# A helical minibinder against a copper transport operon repressor

The surface covered by the starting binder was largely helical, with a hydrophobic centre bordered by charged side chains. It belonged to the negative transcriptional regulator of a copper transport operon from Gammaproteobacteria, and the binder was a miniprotein of 85 residues.

Target sequence: MQLSEFELEVISLLWKLEESTAPELHKEIIKDKDVTYSTVKTIIDRLEKKAAIKRIKNYGRTIVYAPAVKQESLQKPMIKKFIEKVCAGNPRLLLNHLMEDEKLSDDDIAYLQSIINKRK

Starting binder: MSVLRRVYEDLKRRLRAAARELLAKNPDEAAERMSERVEERLSFMESAVRIGEEEGPEFREFVLAVLILIARRILRRIRRRLRRQ

Modelled complex:
Amino acid sequence: MQLSEFELEVISLLWKLEESTAPELHKEIIKDKDVTYSTVKTIIDRLEKKAAIKRIKNYGRTIVYAPAVKQESLQKPMIKKFIEKVCAGNPRLLLNHLMEDEKLSDDDIAYLQSIINKRK
Amino acid sequence: MSVLRRVYEDLKRRLRAAARELLAKNPDEAAERMSERVEERLSFMESAVRIGEEEGPEFREFVLAVLILIARRILRRIRRRLRRQ
């Protein structure tokens, strides 16, 4: 699954909030960005169509959304692309340069997650 | 010069400096092998930078994360060997 930069921004906010509504997401986004509600709603609809978010309940007329994918699952296309382009399709080249007979430490994994989660 | 290239050049300088320090303090076969390891990693990192510069910003950020991870891991190994002195 591949998401645009703005789609990633919206679902990242949803991962932080765990669940939210379109008006609430718009309210948070306009703190840093000048966008209309209809623009945010379009992005939410695209995320739903891609099955990246899901409807979990209604409060009256308002739909509540939650993430339908884990953050780490969105990194699969980038690692596959890296192996194809940088490693000539051979994942052993990546492993050889990263592992050196050592497991990735919890600190290494946390660093990768922090870079991925804080990207804009 | 791209941000990716600038970070790579800084990492390259740091890794080579650490390897030279290790060789200066412990001029033995293990230090020579570590210096060779640094150069092997730099060659791989250089290839990743060249390809990343031809790609979009999302892929370049992923390449940057990989470079930093590789550099952190080998610097950690060099620092452990330096502490054994």
């Amino acid at each position: 699954m591949q998401l645009s930069e703005f789609e990633l921004e919206v679902i990242s906010l949803l991962w932080k909030l765990e669940e939210s509504t379109a008006p609430e997401l718009h309210k948070e986004i306009i703190k840093d960005k000048d966008v209309t509600y209809s623009t945010v709603k379009t992005i939410i609809d695209r995320l739903e169509k891609k099955a990246a978010i899901k409807r979990i309940k209604n409060y009256g007329r308002t739909i509540v959304y939650a993430p339908a994918v884990k953050q780490e699952s969105l990194q699969k296309p980038m690692i596959k692309k890296f192996i194809e382009k940088v490693c000539a399709g051979n994942p052993r080249l990546l492993l050889n340069h990263l592992m050196e007979d050592e497991k990735l430490s919890d600190d290494d994994i946390a660093y990768l997650q922090s870079i991925i989660n804080k990207r804009k | 010069m791209s941000v990716l290239r600038r970070v790579y050049e800084d990492l390259k300088r740091r890794l080579r400096a650490a390897a030279r320090e290790l060789l200066a303090k412990n001029p033995d076969e293990a230090a020579e092998r570590m210096s060779e390891r640094v150069e092997e990693r730099l060659s791989f990192m250089e290839s990743a930078v060249r390809i990343g510069e031809e790609e979009g910003p999302e892929f370049r950020e992923f390449v940057l994360a990989v470079l930093i991870l590789i550099a952190r891991r080998i610097l950690r190994r060099i620092r452990r060997r330096l502490r054994r002195q």

All structures and binding changes described here were computed, not measured.

At the outset, the binder's second and third helices lay across the target's Met78, Phe82, Val86 and Leu98. Binder residues Phe44, Ala48, Phe59, Phe62, Val63 and Val66 surrounded the target's Phe82. At the edges, the binder's Glu55 paired with Lys81 and Lys85, and several binder arginines met acidic target residues. Each mutant was made from the best design so far and compared with it. All mutations were in the binder.

Mutant 1. With F59G and R76E, the modelled interface deteriorated. The binder's Phe59 had packed against the target's Met78, Lys81 and Phe82, and Arg76 had formed a salt bridge with the target's Asp108. The mutant could not be placed reliably on the target. Glycine may have left a cavity and loosened the helix, while glutamate reversed a complementary charge, but the two effects could not be separated.

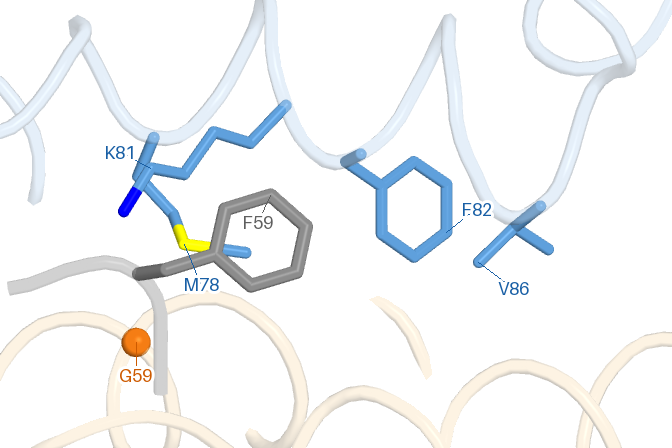
F59G beside the target's Met78, Lys81, Phe82 and Val86, with the old side chain gray, the new one orange and target residues blue. Dashes in these pictures mark polar contacts in a single prediction; a bond that most other predictions lack is treated as absent in the text.

Mutant 2. The pair E58Q and V63T was predicted to strengthen binding. Glu58 had touched the target's Met78 and formed a salt bridge with Arg119. Gln58 kept the Met78 contact, packed on Leu8 and hydrogen-bonded to the backbone of Leu3, where a neutral amide can donate a hydrogen as a carboxylate cannot. Thr63, like valine, rested on Phe82. The binder's Pro57 also gained contacts with Ser4 and Glu5, and its Arg60 paired with Glu5. This new hold on the target's N-terminus plausibly explained the gain, and both mutations were carried forward.

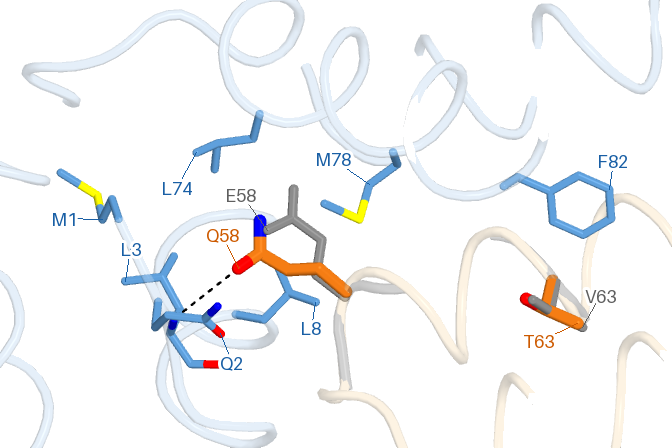
E58Q and V63T near the target's Leu3, Leu8, Met78 and Phe82, with the old binder laid onto the new pose.

Mutant 3. F59Y alone produced a large predicted loss. Phe59 had lain against the target's Met78, Lys81 and Phe82, whereas the tyrosine variant had no dependable binding mode. Because the only addition was a hydroxyl group, the site probably lacked either the room or a hydrogen-bond partner for it.

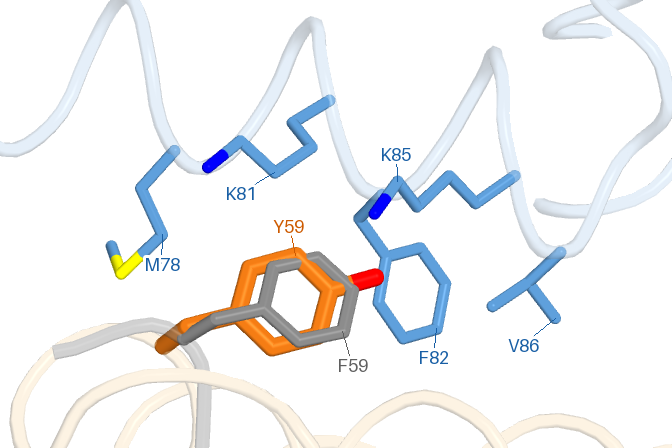
F59Y among the target's Met78, Lys81, Phe82, Lys85 and Val86.

Mutant 4. Combining F44Y, F59Y and R73L was predicted to weaken binding greatly. Phe44 had packed on the target's Phe82, Val86, Cys87, Leu94 and His97, and Arg73 had hydrogen-bonded to the backbone of Leu98, Glu102 and Lys103. No trustworthy complex emerged. Since F59Y had done as much by itself, the result said little about the other two mutations.

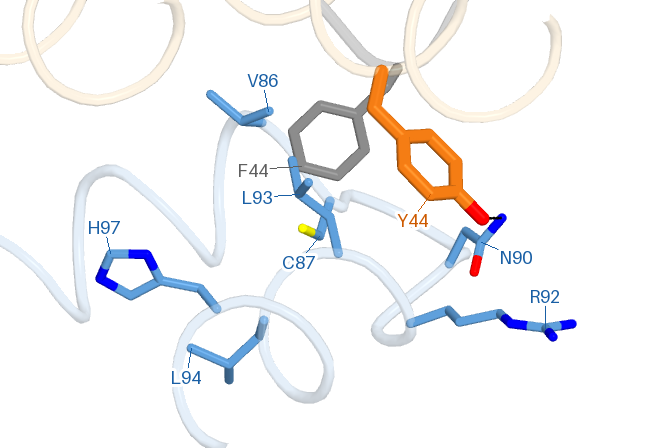
F44Y with the target's Val86, Cys87, Leu93, Leu94 and His97.

Mutant 5. The design carrying F59V and R77K ranked far lower. Arg77 had formed a salt bridge with the target's Asp101, and Phe59 had covered Met78, Lys81 and Phe82; the mutant's position on the target was uncertain. Lysine preserved the charge, so suspicion fell mainly on valine, which is hydrophobic but lacks the reach and flat face of a phenyl ring.

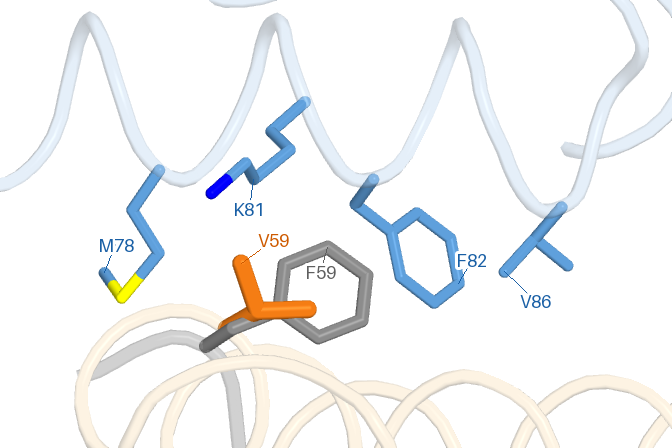
F59V near the target's Met78, Lys81, Phe82 and Val86.

Mutant 6. F62V, V66I and R73L together gave a predicted gain. Val62 kept phenylalanine's contacts with the target's Met78 and Ile79 but no longer reached Phe82, on which Ile66 packed as valine had. Leu73 gave up arginine's backbone hydrogen bonds and retained its packing on Leu98, while the binder's Ile70 lost touch with that residue. The contacts did not explain the gain, although leucine is a natural neighbour for another leucine. All three mutations were kept.

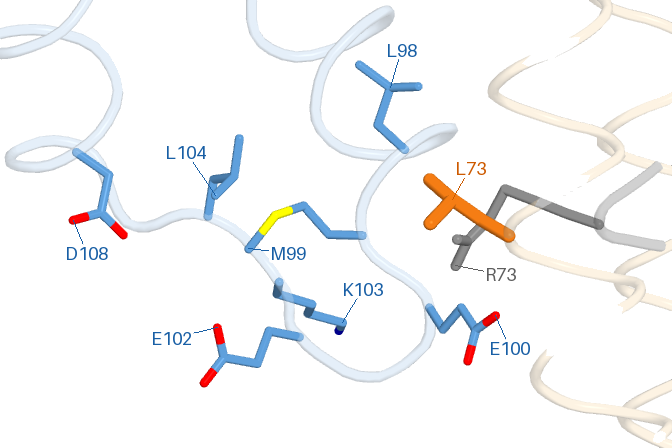
R73L beside the target's Leu98, Glu102, Lys103 and Leu104.

Mutant 7. When P57Q was paired with F59T, the modelled interface deteriorated sharply. Pro57 had rested on the target's Ser4 and Glu5, and Phe59 on Met78, Lys81 and Phe82, but no reliable arrangement was found for the mutant. Small, polar threonine was probably a poor substitute for the ring, and the loss of proline at the start of the helix may have contributed.

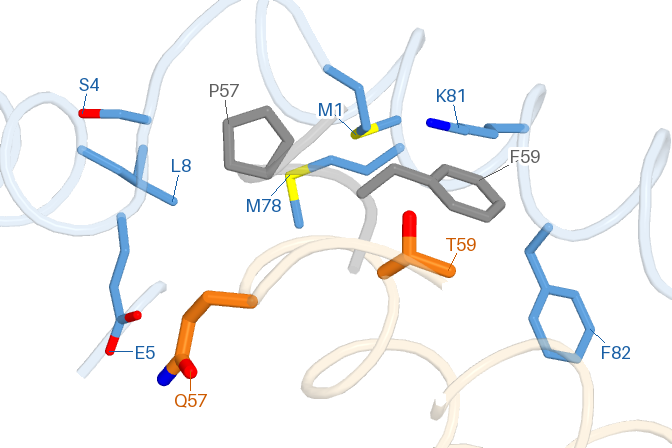
F59T and P57Q with the target's Ser4, Glu5, Met78, Lys81 and Phe82.

Mutant 8. The Q58R and L69I mutant was predicted to bind much more weakly. Arg58 abandoned the target's Leu3 and Leu8 and hydrogen-bonded instead to the backbone of Ile116 and Lys118. Ile69 added Tyr111 and Leu112 to the existing Leu98 contact. Meanwhile, the binder's Pro57 and Arg60 both lost Glu5, and Val62 lost Ile79. New contacts near the target's C-terminus apparently could not make up for those surrendered near its N-terminus.

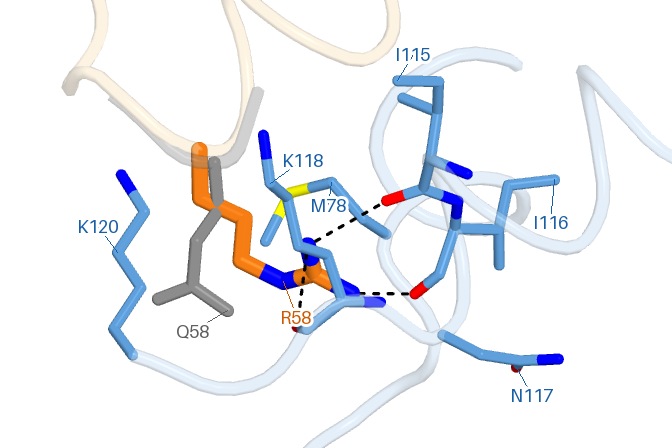
Q58R near the target's Met78, Ile116 and Lys118, with the old binder laid onto the new pose.

Mutant 9. F44Y with E61Q ranked lower. Whereas Phe44 had been seated among the target's Phe82, Val86, Cys87, Leu94 and His97, Tyr44 only grazed Val86. Glu61 had packed on Leu8, and Gln61 merely brushed Leu8 and Ser12. The larger structural change was at position 44, suggesting that a hydroxyl was unwelcome in this mostly nonpolar patch, though neither mutation was tested alone.

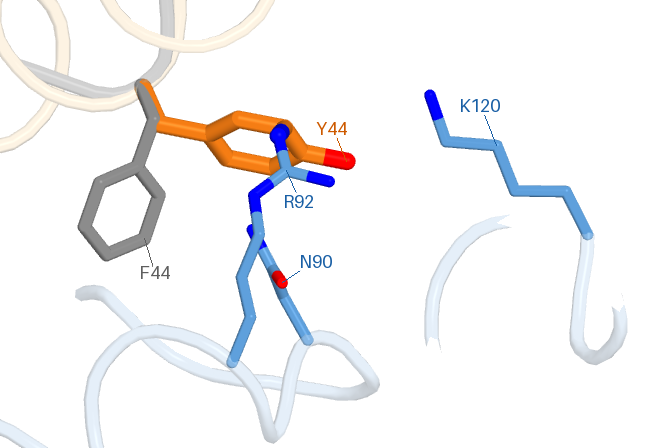
F44Y with the target's Asn90, Arg92 and Lys120, the old binder laid onto the new pose.

Mutant 10. A large predicted loss followed R41N, E55K and F59E. Arg41 had hydrogen-bonded to the target's Asn96 and His97, Glu55 had paired with Lys81 and Lys85, and Phe59 had packed alongside. The mutant could not be docked with any certainty. Each change was a plausible cause: asparagine shortened a hydrogen-bond donor, lysine faced like charges, and glutamate put a charge in a hydrophobic site.

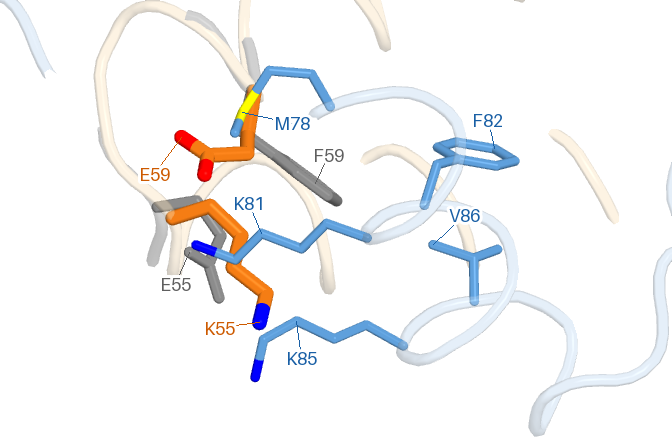
F59E and E55K near the target's Met78, Lys81, Phe82 and Lys85, with the variant laid onto the earlier design's pose.

Mutant 11. With R41K and E61W, the binder was predicted to bind more tightly. Glu61 had packed only on the target's Leu8, but Trp61 spread across Leu8, Trp15, Gln75, Ile116 and Arg119. Lys41 kept the hydrogen bonds to His97, lost the one to Asn96 and formed a salt bridge with Asp101, as the binder's Arg77 lost its own. The broad indole ring, covering surface that glutamate had left open, was the likelier source of the gain. Both mutations entered the best design so far.

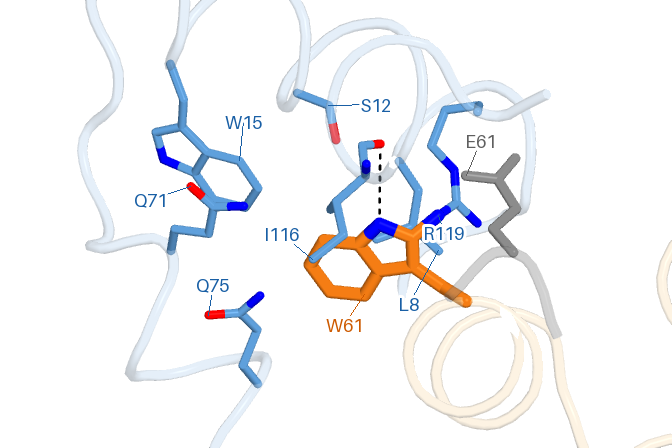
E61W among the target's Leu8, Trp15, Gln75, Ile116 and Arg119.

Mutant 12. The combination of E55W, F59L and V62I ranked far lower. Glu55 had supplied salt bridges to the target's Lys81 and Lys85, and Phe59 and Val62 had shared Met78. The mutant yielded no credible pose. Tryptophan removed the charge pairing and leucine may have filled the ring's space imperfectly. Here, as in every earlier replacement of Phe59, the placement of the whole binder became uncertain.

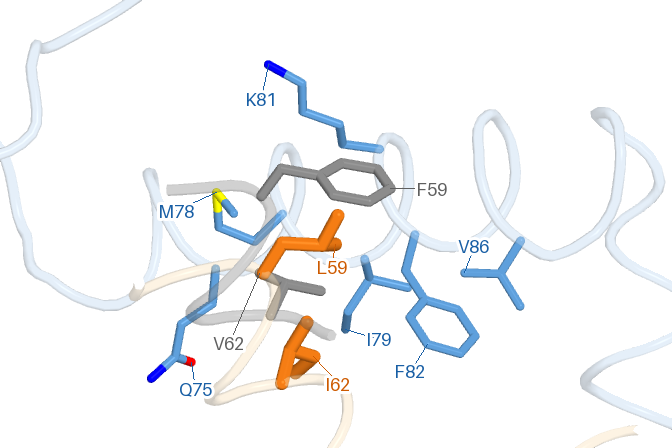
F59L and V62I beside the target's Met78, Ile79, Lys81 and Phe82.

Mutant 13. A65Q, on its own, improved the modelled interface. Ala65 had touched the target's Leu112 and Ile116, whereas Gln65 hydrogen-bonded to Gln75. The binder's Val62 also gained Gln75, and Trp61 gained Gln71 and Leu74. Two glutamine amides can pair as donor and acceptor, and this bond probably helped settle the neighbouring side chains against the target helix. The mutation was retained.

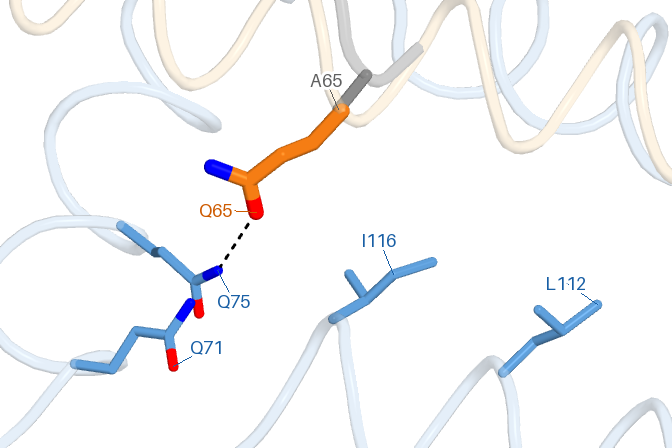
A65Q with the target's Gln71, Gln75, Leu112 and Ile116.

Mutant 14. Introducing R37A and T63F was predicted to weaken binding substantially. Arg37 had formed a salt bridge with the target's Asp101, and alanine made no lasting contact. Phe63 touched Val86 in addition to Phe82, but the binder's Phe59 lost Phe82, and Trp61 lost Trp15 and Gln71. The added ring may have displaced better packing, though the missing salt bridge could also have mattered.

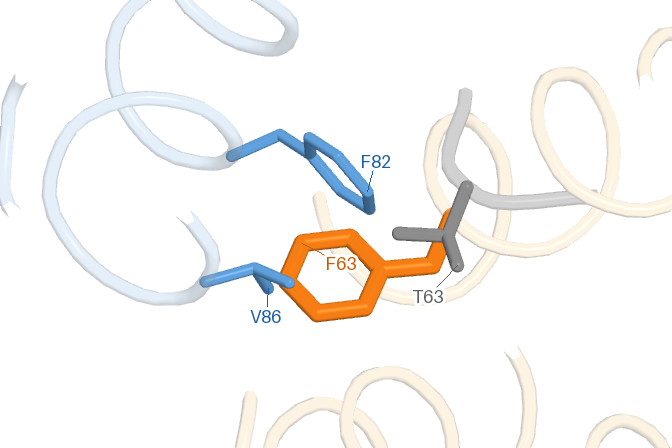
T63F against the target's Phe82 and Val86.

Mutant 15. I51F and E55Y brought a large predicted loss. Phe51 extended isoleucine's contacts with the target's Lys85 and Val86 to Lys81 and Phe82. Tyr55 lay against both lysines without glutamate's salt bridges. Although Trp61 gained Met78, the binder's Ala48 lost Val86, Phe59 lost Phe82, and Gln58 lost its hydrogen bond to Leu3. Crowding and lost charge pairing were both reasonable explanations.

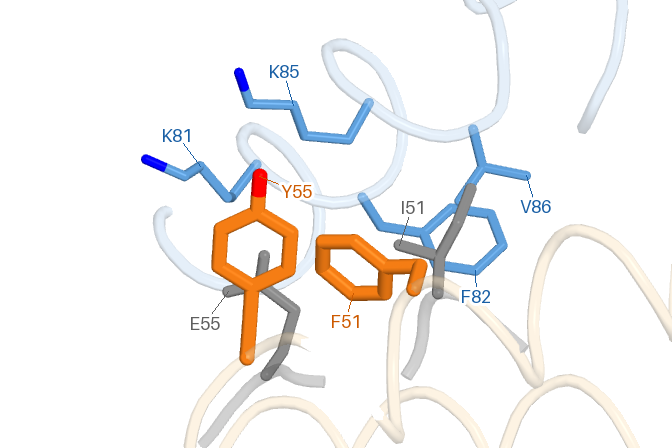
I51F and E55Y beside the target's Lys81, Phe82, Lys85 and Val86.

Mutant 16. The I70Y and I74L mutant was predicted to bind more weakly. Tyr70 added the target's Leu98 to isoleucine's contact with His97, while Leu74 lost a marginal contact with Asp101. The binder's Phe44 no longer reached Leu94. Again, a larger side chain seemed to have gained its contact at the expense of a nearby phenylalanine.

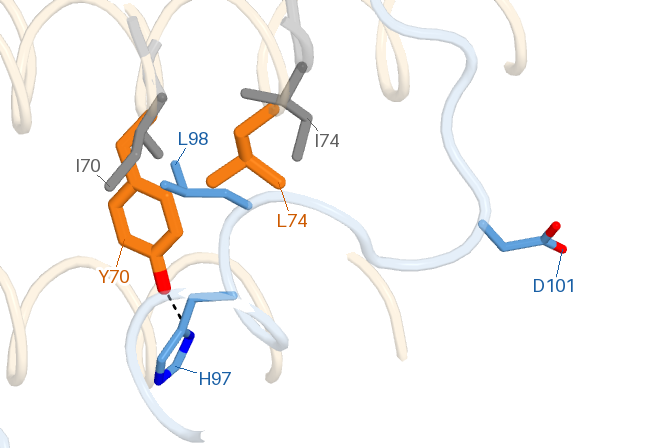
I70Y and I74L near the target's His97, Leu98 and Asp101.

Mutant 17. With F44Y, Q58E and I74V, the modelled interface deteriorated markedly. Tyr44 retained the target's Val86 and His97 but lost Phe82, Cys87 and Leu94. Glu58 kept the contacts with Leu3, Leu8 and Met78 and added Gln2, so the backbone hydrogen bond did not strictly require an amide. Val74 lost isoleucine's faint contact with Asp101. New contacts from the binder's Arg37 to Glu100 and Trp61 to Ser12 did not compensate, and poorer packing at position 44 was the most evident suspect.

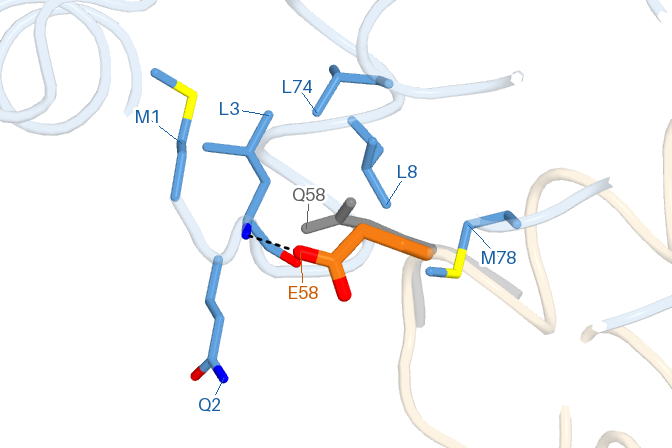
Q58E with the target's Gln2, Leu3, Leu8 and Met78.

Mutant 18. P57A together with V62A ranked lower. Ala57 preserved proline's contacts with the target's Ser4 and Glu5. Ala62 kept Met78 but lost Gln75 and Ile79, while the binder's Phe59 gained Lys85. A single methyl group was probably too small for the space valine had filled, although an effect of removing proline could not be excluded.

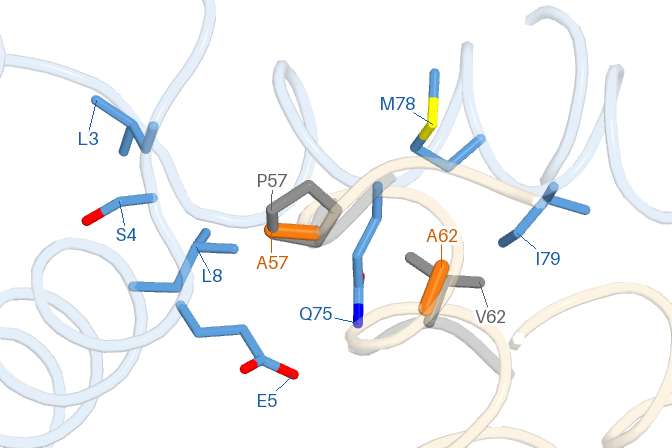
P57A and V62A near the target's Ser4, Glu5, Gln75, Met78 and Ile79.

The best design overall was mutant 13, which carried R41K, E58Q, E61W, F62V, V63T, A65Q, V66I and R73L. It ranked far higher than the starting binder, and its interface was predicted with confidence.

Final binder: MSVLRRVYEDLKRRLRAAARELLAKNPDEAAERMSERVEEKLSFMESAVRIGEEEGPQFRWVTLQILILIARLILRRIRRRLRRQ

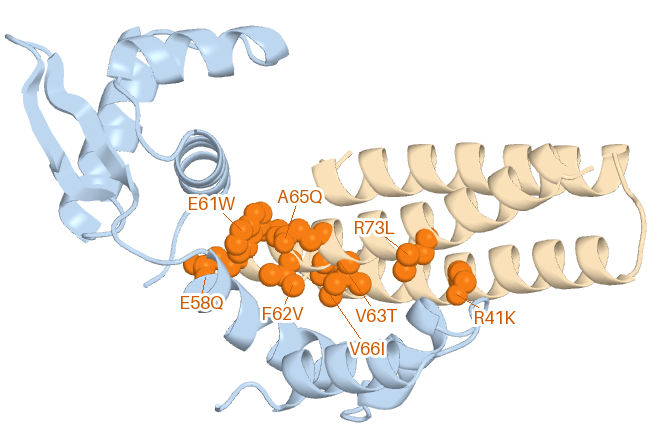
The whole final complex, with the target pale blue, the binder pale orange and side chains that differ from the start shown as orange spheres.

For this target, the predictions favored a hydrophobic centre built around its Phe82 and Val86, with phenylalanine at binder positions 44 and 59. Modest side chains at 48, 51, 62, 63 and 66 completed that centre, and leucines at 69 and 73 covered the target's Leu98. Beside it, the favored design had a broad tryptophan at 61 against Leu8 and Trp15, a glutamine at 65 bonded to Gln75, and Pro57, Gln58 and Arg60 holding the target's N-terminus. At the rim, it matched charges, with Glu55 facing Lys81 and Lys85, and positive side chains at 37 and 41 facing Asp101.

The predictions disfavored every mutant that replaced Phe59 or Glu55 or put tyrosine at 44. They also went against those with aromatic rings at 51, 63 or 70, arginine at 58 or alanine at 62, although among all these changes only F59Y was tested alone. Overall, they favored extending contact onto uncovered target surface while leaving the two central phenylalanines room to pack.